User: The target is a GAF domain-containing protein from Actinomycetota: MRACGLEALERILSDDGEPDDVLRSAVGALAEEPALVWAGVAFLEENELELGPQAGEPDEARRRRFPIVYNGSPVGELWVDGDSDSDFLAHVADLLSTHVLIGWDTRGERWDP

The starting binder is a nanobody, numbered sequentially along its chain: EVQLVESGGGLVQPGGSLRLSCAASGFEDFSALQIGWVRRAPGKGEELVARIFIRVRFTSYADSVKGRFTISADISKNTAYLQMNSLRVEDTAVYYCARATRYSSGTYYYLDYWGQGTLVTVSS

Here is the predicted structure of the unmutated complex.
């Protein structure tokens, strides 16, 4: 069913909705994969990773990390807990690259007035 | 002490061009920054007009300026730029540069280290 899971993720990532909602739906779909129990996207902020959207029940002992790369440079990581196929997860990380970048330019609102 | 300083504003006619500069100092790694240009016009609150993730050269623009404005950075000079072409009266605003940081949820920007702003007036 890996091909079916990939099709679902491709549909989610083709959605023209808000980037943050697209990322949340993507990690939600990943957490429902039979071999995974948790998924998250970490954003690279000034050379440090900050975990953002996530879904499922974390099991850090099974954590695997896949770089999300744009234009030859890391912009974040896909984190998963579980044993799903590494080629599949690397491909998902590739699909996430522009969504990680686009997901922060929707407003220009301040967090701390 | 970290600092961003804007320059390059002024009076220009509609259809004209200006280049704004945002000189950075005190940051550990300028290339790791994301810089946003925000403008404030009377009666219009704040608008993020352009953003750059410097290291990866990813840029994005508000629909109101796409095709007319270009954000860039020169890492060797620790400076970001906003090239503004085909200026319109509605582009009149005080322009600020700031470091853009996303919230942990990934949807919204958190802007800090604001410069003092540079006034752009587009008028006949």
């Amino acid at each position: 069913m890996r091909a079916c899971g990939l099709e679902a993720l491709e549909r989610i990532l083709s959605d023209d909705g808000e980037p943050d909602d697209v990322l949340r739906s993507a990690v939600g779909a990943l957490a429902e994969e039979p071999a995974l129990v948790w998924a998250g996207v970490a954003f690279l902020e000034e050379n440090e990773l900050e975990l953002g959207p996530q879904a499922g029940e974390p099991d850090e002992a099974r954590r695997r990390r896949f770089p999300i790369v744009y234009n030859g440079s890391p912009v974040g990581e896909l984190w998963v807990d579980g044993d799903s196929d590494s080629d599949f997860l690397a491909h998902v990380a590739d699909l996430l690259s522009t969504h990680v970048l686009i997901g922060w330019d929707t407003r220009g609102e301040r967090w701390d007035p | 002490e970290v600092q961003l300083v804007e320059s390059g504003g002024g009076l220009v006619q509609p259809g004209g061009s200006l280049r704004l500069s945002c000189a950075a100092s005190g940051f550990e790694d300028f290339s790791a920054l994301q810089i946003g240009w925000v403008r404030r016009a009377p009666g219009k609150g704040e608008e993020l007009v352009a953003r750059i993730f410097i290291r990866v050269r990813f840029t994005s623009y508000a629909d109101s300026v796409k095709g007319r404005f270009t954000i860039s950075a020169d890492i060797s000079k620790n400076t970001a730029y906003l090239q503004m072409n085909s200026l319109r009266v509605e582009d009149t605003a005080v322009y600020y540069c700031a470091r853009a940081t996303r919230y942990s949820s990934g949807t919204y920007y958190y802007l800090d280290y604001w410069g003092q702003g540079t006034l752009v007036t587009v008028s006949s």

Model: All structures and binding effects here are computed predictions rather than laboratory measurements.

User: Would S105G hurt how this binder sticks to the target?

Model: No, it is predicted to help, and this variant becomes the incumbent. The starting binder has no reliable placement, whereas with glycine at this CDR3 position, the backbone hydrogen-bonds to the backbone of target L51. Glycine can adopt conformations that are difficult for serine, which may let the chains pair.

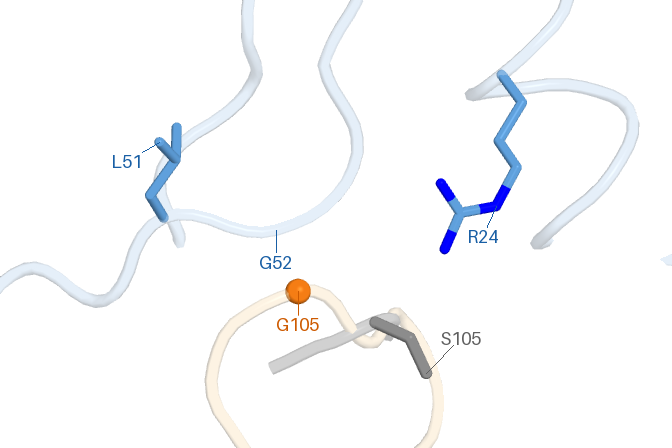
S105G is shown with target R24, L51 and G52, with the old side chain in gray, the new residue in orange and target residues in blue. The close-ups each come from a single predicted structure, whose polar contacts are dashed; the text goes by what most predictions agree on, which may be fewer bonds.

User: How does R51I look for binding?

Model: Very poor; predicted binding deteriorates sharply. In the incumbent, R51 of CDR2 hydrogen-bonds to the backbone of target L101 and rests against target W104. Isoleucine is shorter and has no side-chain donor for that bond, which may explain why the variant has no dependable binding mode. R51 stays.

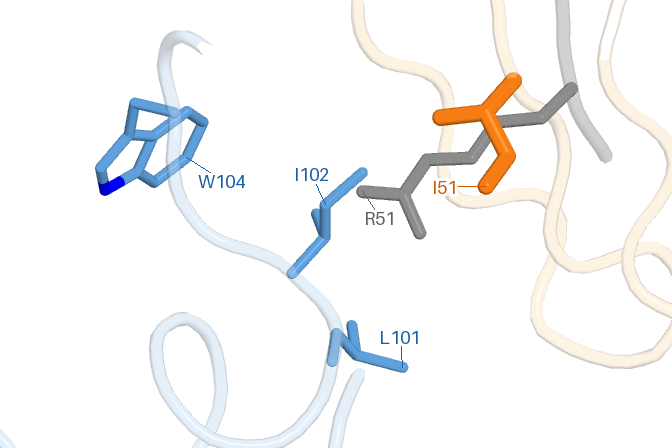
R51I is shown with target L101, I102 and W104.

User: Should I expect R55Y to boost binding?

Model: No, expect a steep decline. R55 in CDR2 hydrogen-bonds to target N47, and with tyrosine the binder's placement becomes uncertain. A rigid ring may be unable to present its polar group where a flexible chain can. The incumbent stands.

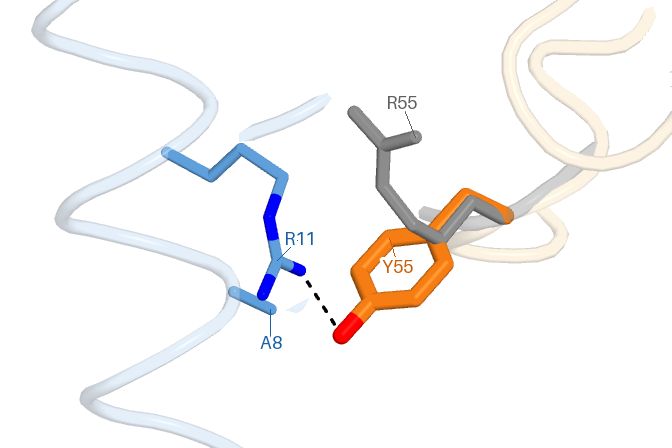
R55Y is shown with target A8 and R11, with the incumbent overlaid on the variant's pose.

User: Would R51E hurt binding?

Model: Yes, it's predicted to hurt badly, so R51 is retained. Like isoleucine, glutamate cannot donate the hydrogen bond to the backbone of target L101, and no convincing complex emerges. It also brings negative charge toward an acidic target. Since both replacements fare poorly, arginine's reach and donor groups probably matter.

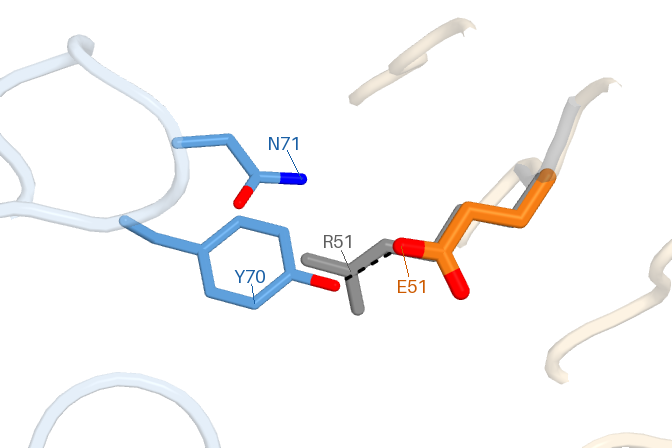
R51E is shown with target Y70 and N71, with the incumbent overlaid on the variant's pose.

User: How does T107Y look for binding?

Model: Poor; modelled binding weakens, and the incumbent keeps T107. This CDR3 threonine lies against target D20 and F43 and hydrogen-bonds to that aspartate. The tyrosine variant cannot be placed reliably. Tyrosine also has a hydroxyl, but carries it much farther out, on a ring that may not fit here.

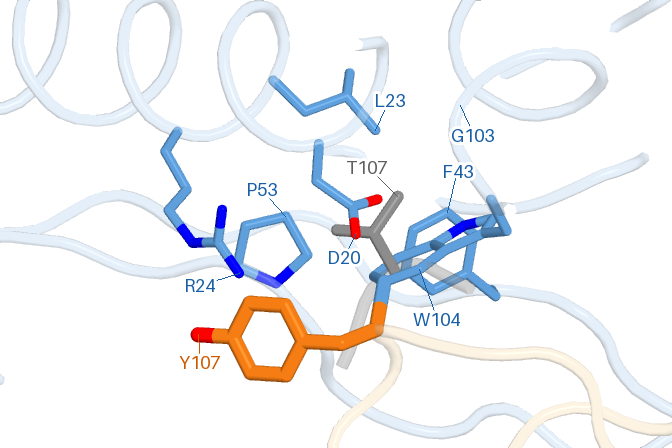
T107Y is shown with target D20, L23, R24, F43, P53, G103 and W104.

User: Should I expect R99N to boost binding?

Model: No, expect a large drop. R99 in CDR3 sits against target E46 and forms a salt bridge with it. Asparagine is short and neutral, so losing that charge pairing is a plausible reason the variant finds no clear docking position. R99 remains.

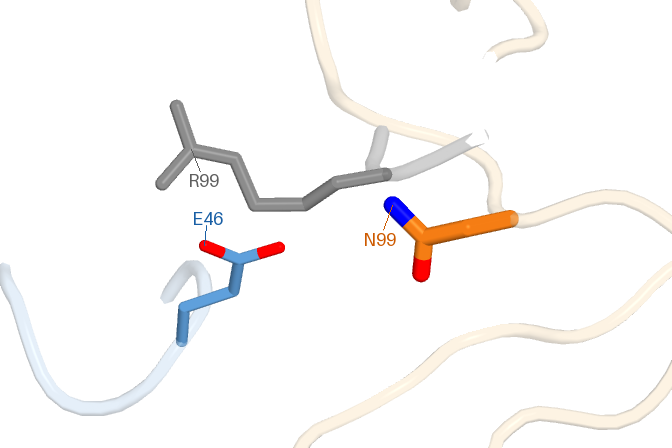
R99N is shown with target E46.

User: Would R55K hurt how the binder sticks?

Model: No, the prediction is that it helps, making this variant the new incumbent. Lysine preserves the hydrogen bond from CDR2 to target N47. Elsewhere, binder T107 gains contact with target P53, and binder Y109 with target G103. Given the tyrosine result, a flexible, positive side chain seems to suit this position, though the local contact does not explain lysine's advantage over arginine.

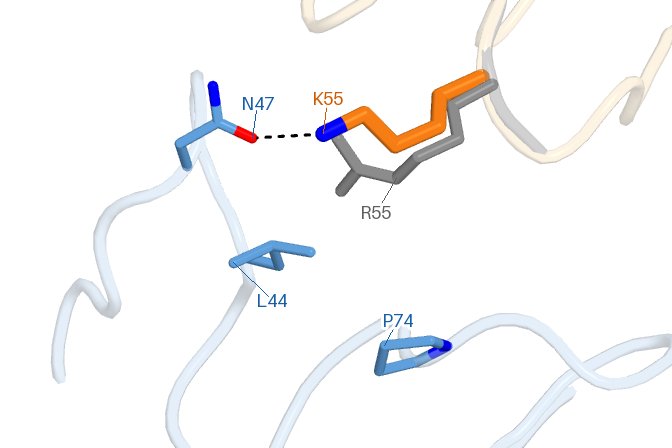
R55K is shown with target L44, N47 and P74.

User: How does L33R look for binding?

Model: Very poor; computed binding falls a long way, so L33 stays. This CDR1 leucine presses against target E46. Arginine might seem a natural partner for glutamate, yet it leaves the complex ill-defined. Binder R99 already pairs with target E46, and another long, positive side chain may crowd or repel it.

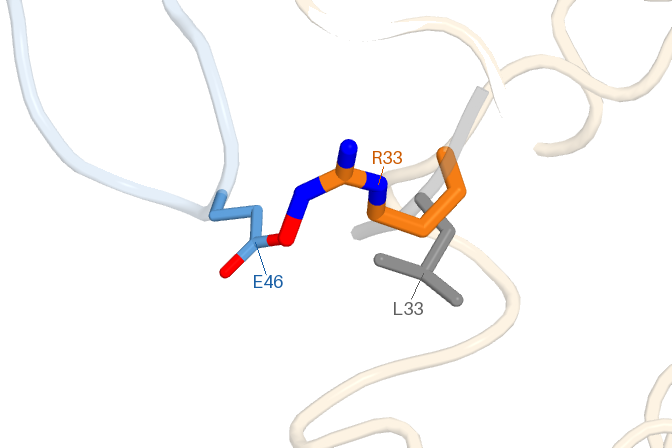
L33R is shown with target E46.

User: Should I expect Q34Y to strengthen binding?

Model: No, a marked decline is predicted. Q34 in CDR1 hydrogen-bonds to target E45 and nestles against target W104, while the tyrosine variant has no trustworthy placement. The ring is perhaps too bulky to fit beside the tryptophan while keeping the polar contact. The incumbent keeps Q34.

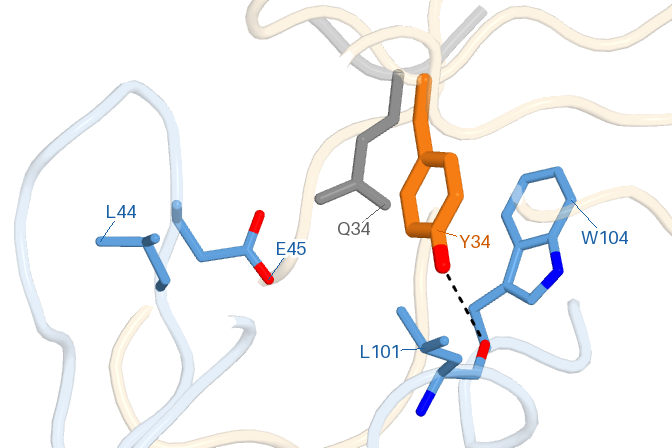
Q34Y is shown with target L44, E45, L101 and W104.

User: Would F53D hurt binding?

Model: Yes, it's predicted to hurt severely, and F53 is kept. This CDR2 phenylalanine leans on target W104, and with aspartate the binding mode is unresolved. The likely cost is trading a broad, nonpolar ring for a small, charged group that prefers to stay in water.

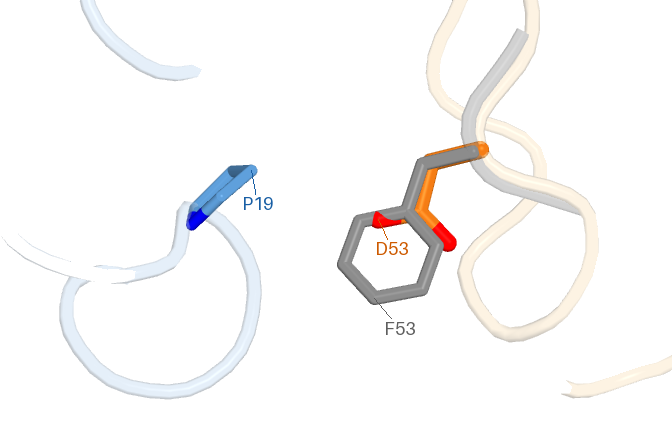
F53D is shown with target P19, with the incumbent overlaid on the variant's pose.

User: How does R102P look for binding?

Model: Very poor; binding is expected to weaken greatly. R102 in CDR3 lies against target F43, forms a salt bridge with target E45 and hydrogen-bonds to the backbone of target V100. Proline lacks the charge, reach and donors for this, and may also distort the loop. No reliable complex results, so R102 stays.

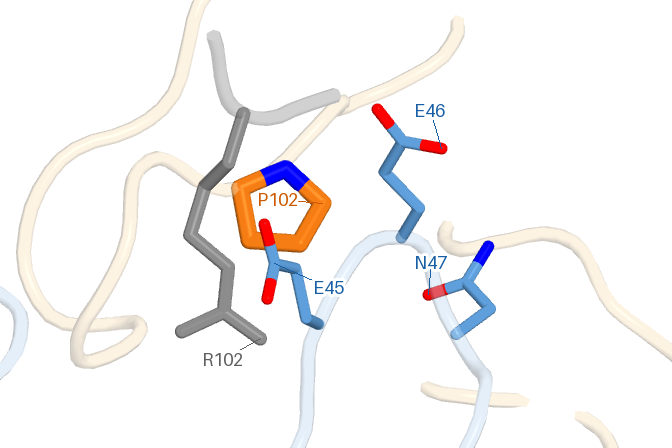
R102P is shown with target E45, E46 and N47, with the incumbent overlaid on the variant's pose.

User: Should I expect S104R to boost binding?

Model: No, expect essentially no change. S104 in CDR3 only grazes target E50 and L51, and arginine makes no consistent target contact, although binder F58 picks up contact with target I102. The new side chain may point into solvent, where its charge would add little. The substitution is not carried forward.

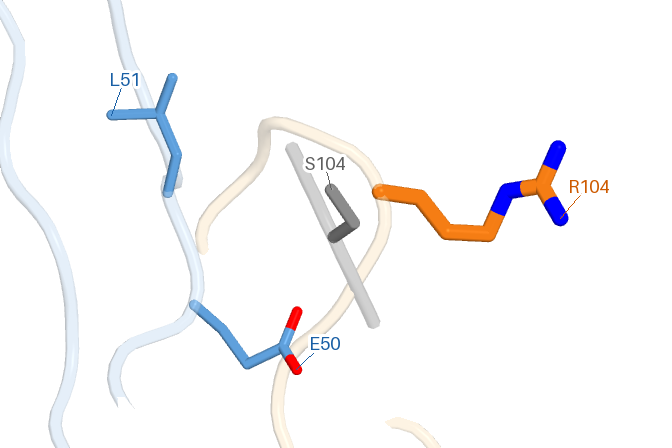
S104R is shown with target E50 and L51.

User: Would F58W hurt how the binder sticks?

Model: Yes, a large loss is predicted. F58 in CDR2 is tucked against target Y70 and L101, but with tryptophan the binder has no well-defined position. Both side chains are aromatic, which suggests that this patch is selective about size and shape. F58 remains.

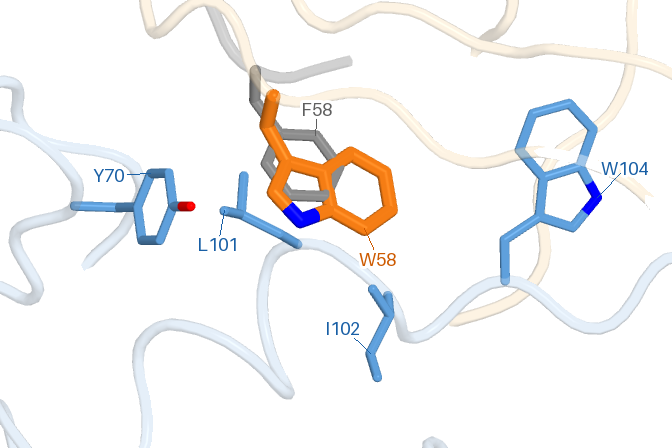
F58W is shown with target Y70, L101, I102 and W104.

User: How does R102Y look for binding?

Model: Very poor; modelled binding drops steeply, and the incumbent stands. Tyrosine could in principle lie against target F43, but it cannot replace the salt bridge to target E45, and the variant's placement is doubtful. Tyrosine does not constrain the backbone as proline does, so the shared problem is probably the loss of arginine's interactions from CDR3.

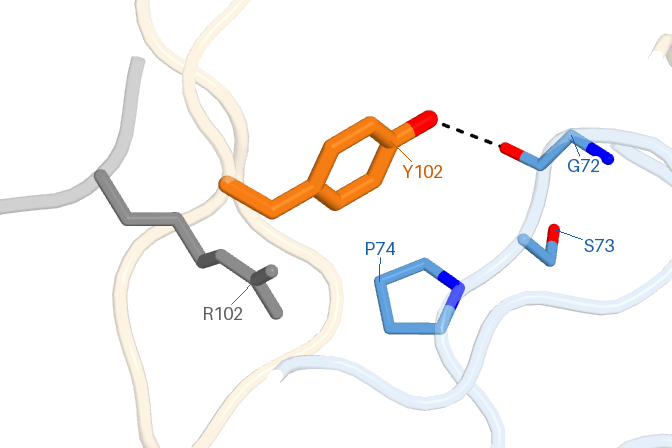
R102Y is shown with target G72, S73 and P74, with the incumbent overlaid on the variant's pose.

User: Should I expect D29Q to improve binding?

Model: No, expect a sharp decline, so D29 stays. This CDR1 aspartate hydrogen-bonds to target N47, and the glutamine variant gives no credible arrangement. Glutamine can hydrogen-bond too, so aspartate's shorter length or its charge may matter. The contact alone does not explain so large an effect.

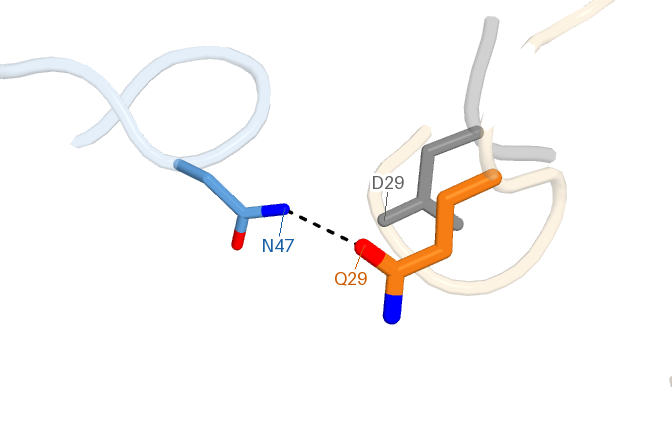
D29Q is shown with target N47.

User: Would T101R hurt binding?

Model: No, it is actually predicted to help greatly, and this variant becomes the incumbent. T101 in CDR3 only brushes target E45. Arginine lies along target E45 and E46 and forms salt bridges with target E46, E48 and E50. Binder F58 also gains contact with target I102, and binder S104 gains a backbone hydrogen bond to target E50. The improvement probably comes from a long, positive side chain reaching an acidic cluster that threonine leaves largely unused.

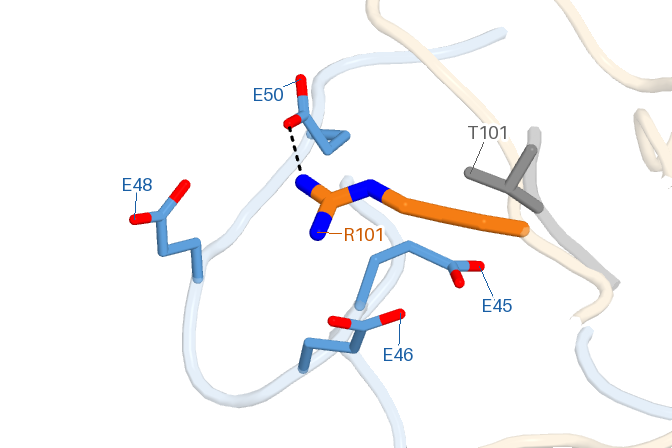
T101R is shown with target E45, E46, E48 and E50.

User: Which design is best overall?

Model: The S105G/R55K/T101R variant is predicted to bind far better than the start, with moderate confidence in its modelled interface. Its sequence is: EVQLVESGGGLVQPGGSLRLSCAASGFEDFSALQIGWVRRAPGKGEELVARIFIKVRFTSYADSVKGRFTISADISKNTAYLQMNSLRVEDTAVYYCARARRYSGGTYYYLDYWGQGTLVTVSS

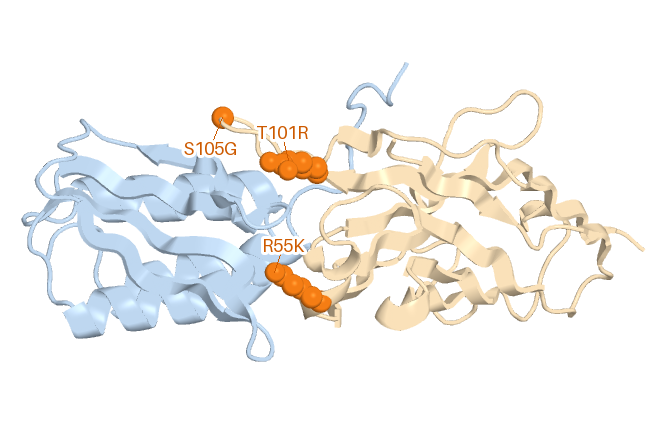
The whole final complex shows the target in pale blue and the binder in pale orange, with S105G/R55K/T101R as orange spheres.

User: What does this target want from a binder?

Model: The predictions favor precisely placed positive charge against the target's glutamates. In CDR3, R99 pairs with target E46, R102 with target E45, and R101 with target E46, E48 and E50. The same loop seems to need compact residues farther along: G105 for backbone pairing with target L51, and T107, which in the final model hydrogen-bonds to target R24 and rests on target P53 and W104.

In CDR2, they favor phenylalanine at F53 and F58, which together cover target Y70, L101 and I102 in the final model. Binder V56 adds packing nearby, though no variant tests it. Long, flexible donors suit binder R51 and K55, which reach the backbone of target L101 and target N47, respectively. In CDR1, they favor the short, acidic D29 by target N47 and the nonpolar L33 against target E46. Binder Q34 also appears worth keeping, although its earlier contacts are not evident in the final model.

The predictions argue against replacing the arginines at binder positions 51, 99 and 102, putting aspartate at 53 or glutamine at 29, introducing tyrosine at 34, 55 or 107, or enlarging the ring at 58. Positive charge alone is not enough: in the binder, arginine is predicted to hurt badly at 33, change little at 104 and help greatly at 101, where it reaches the acidic cluster.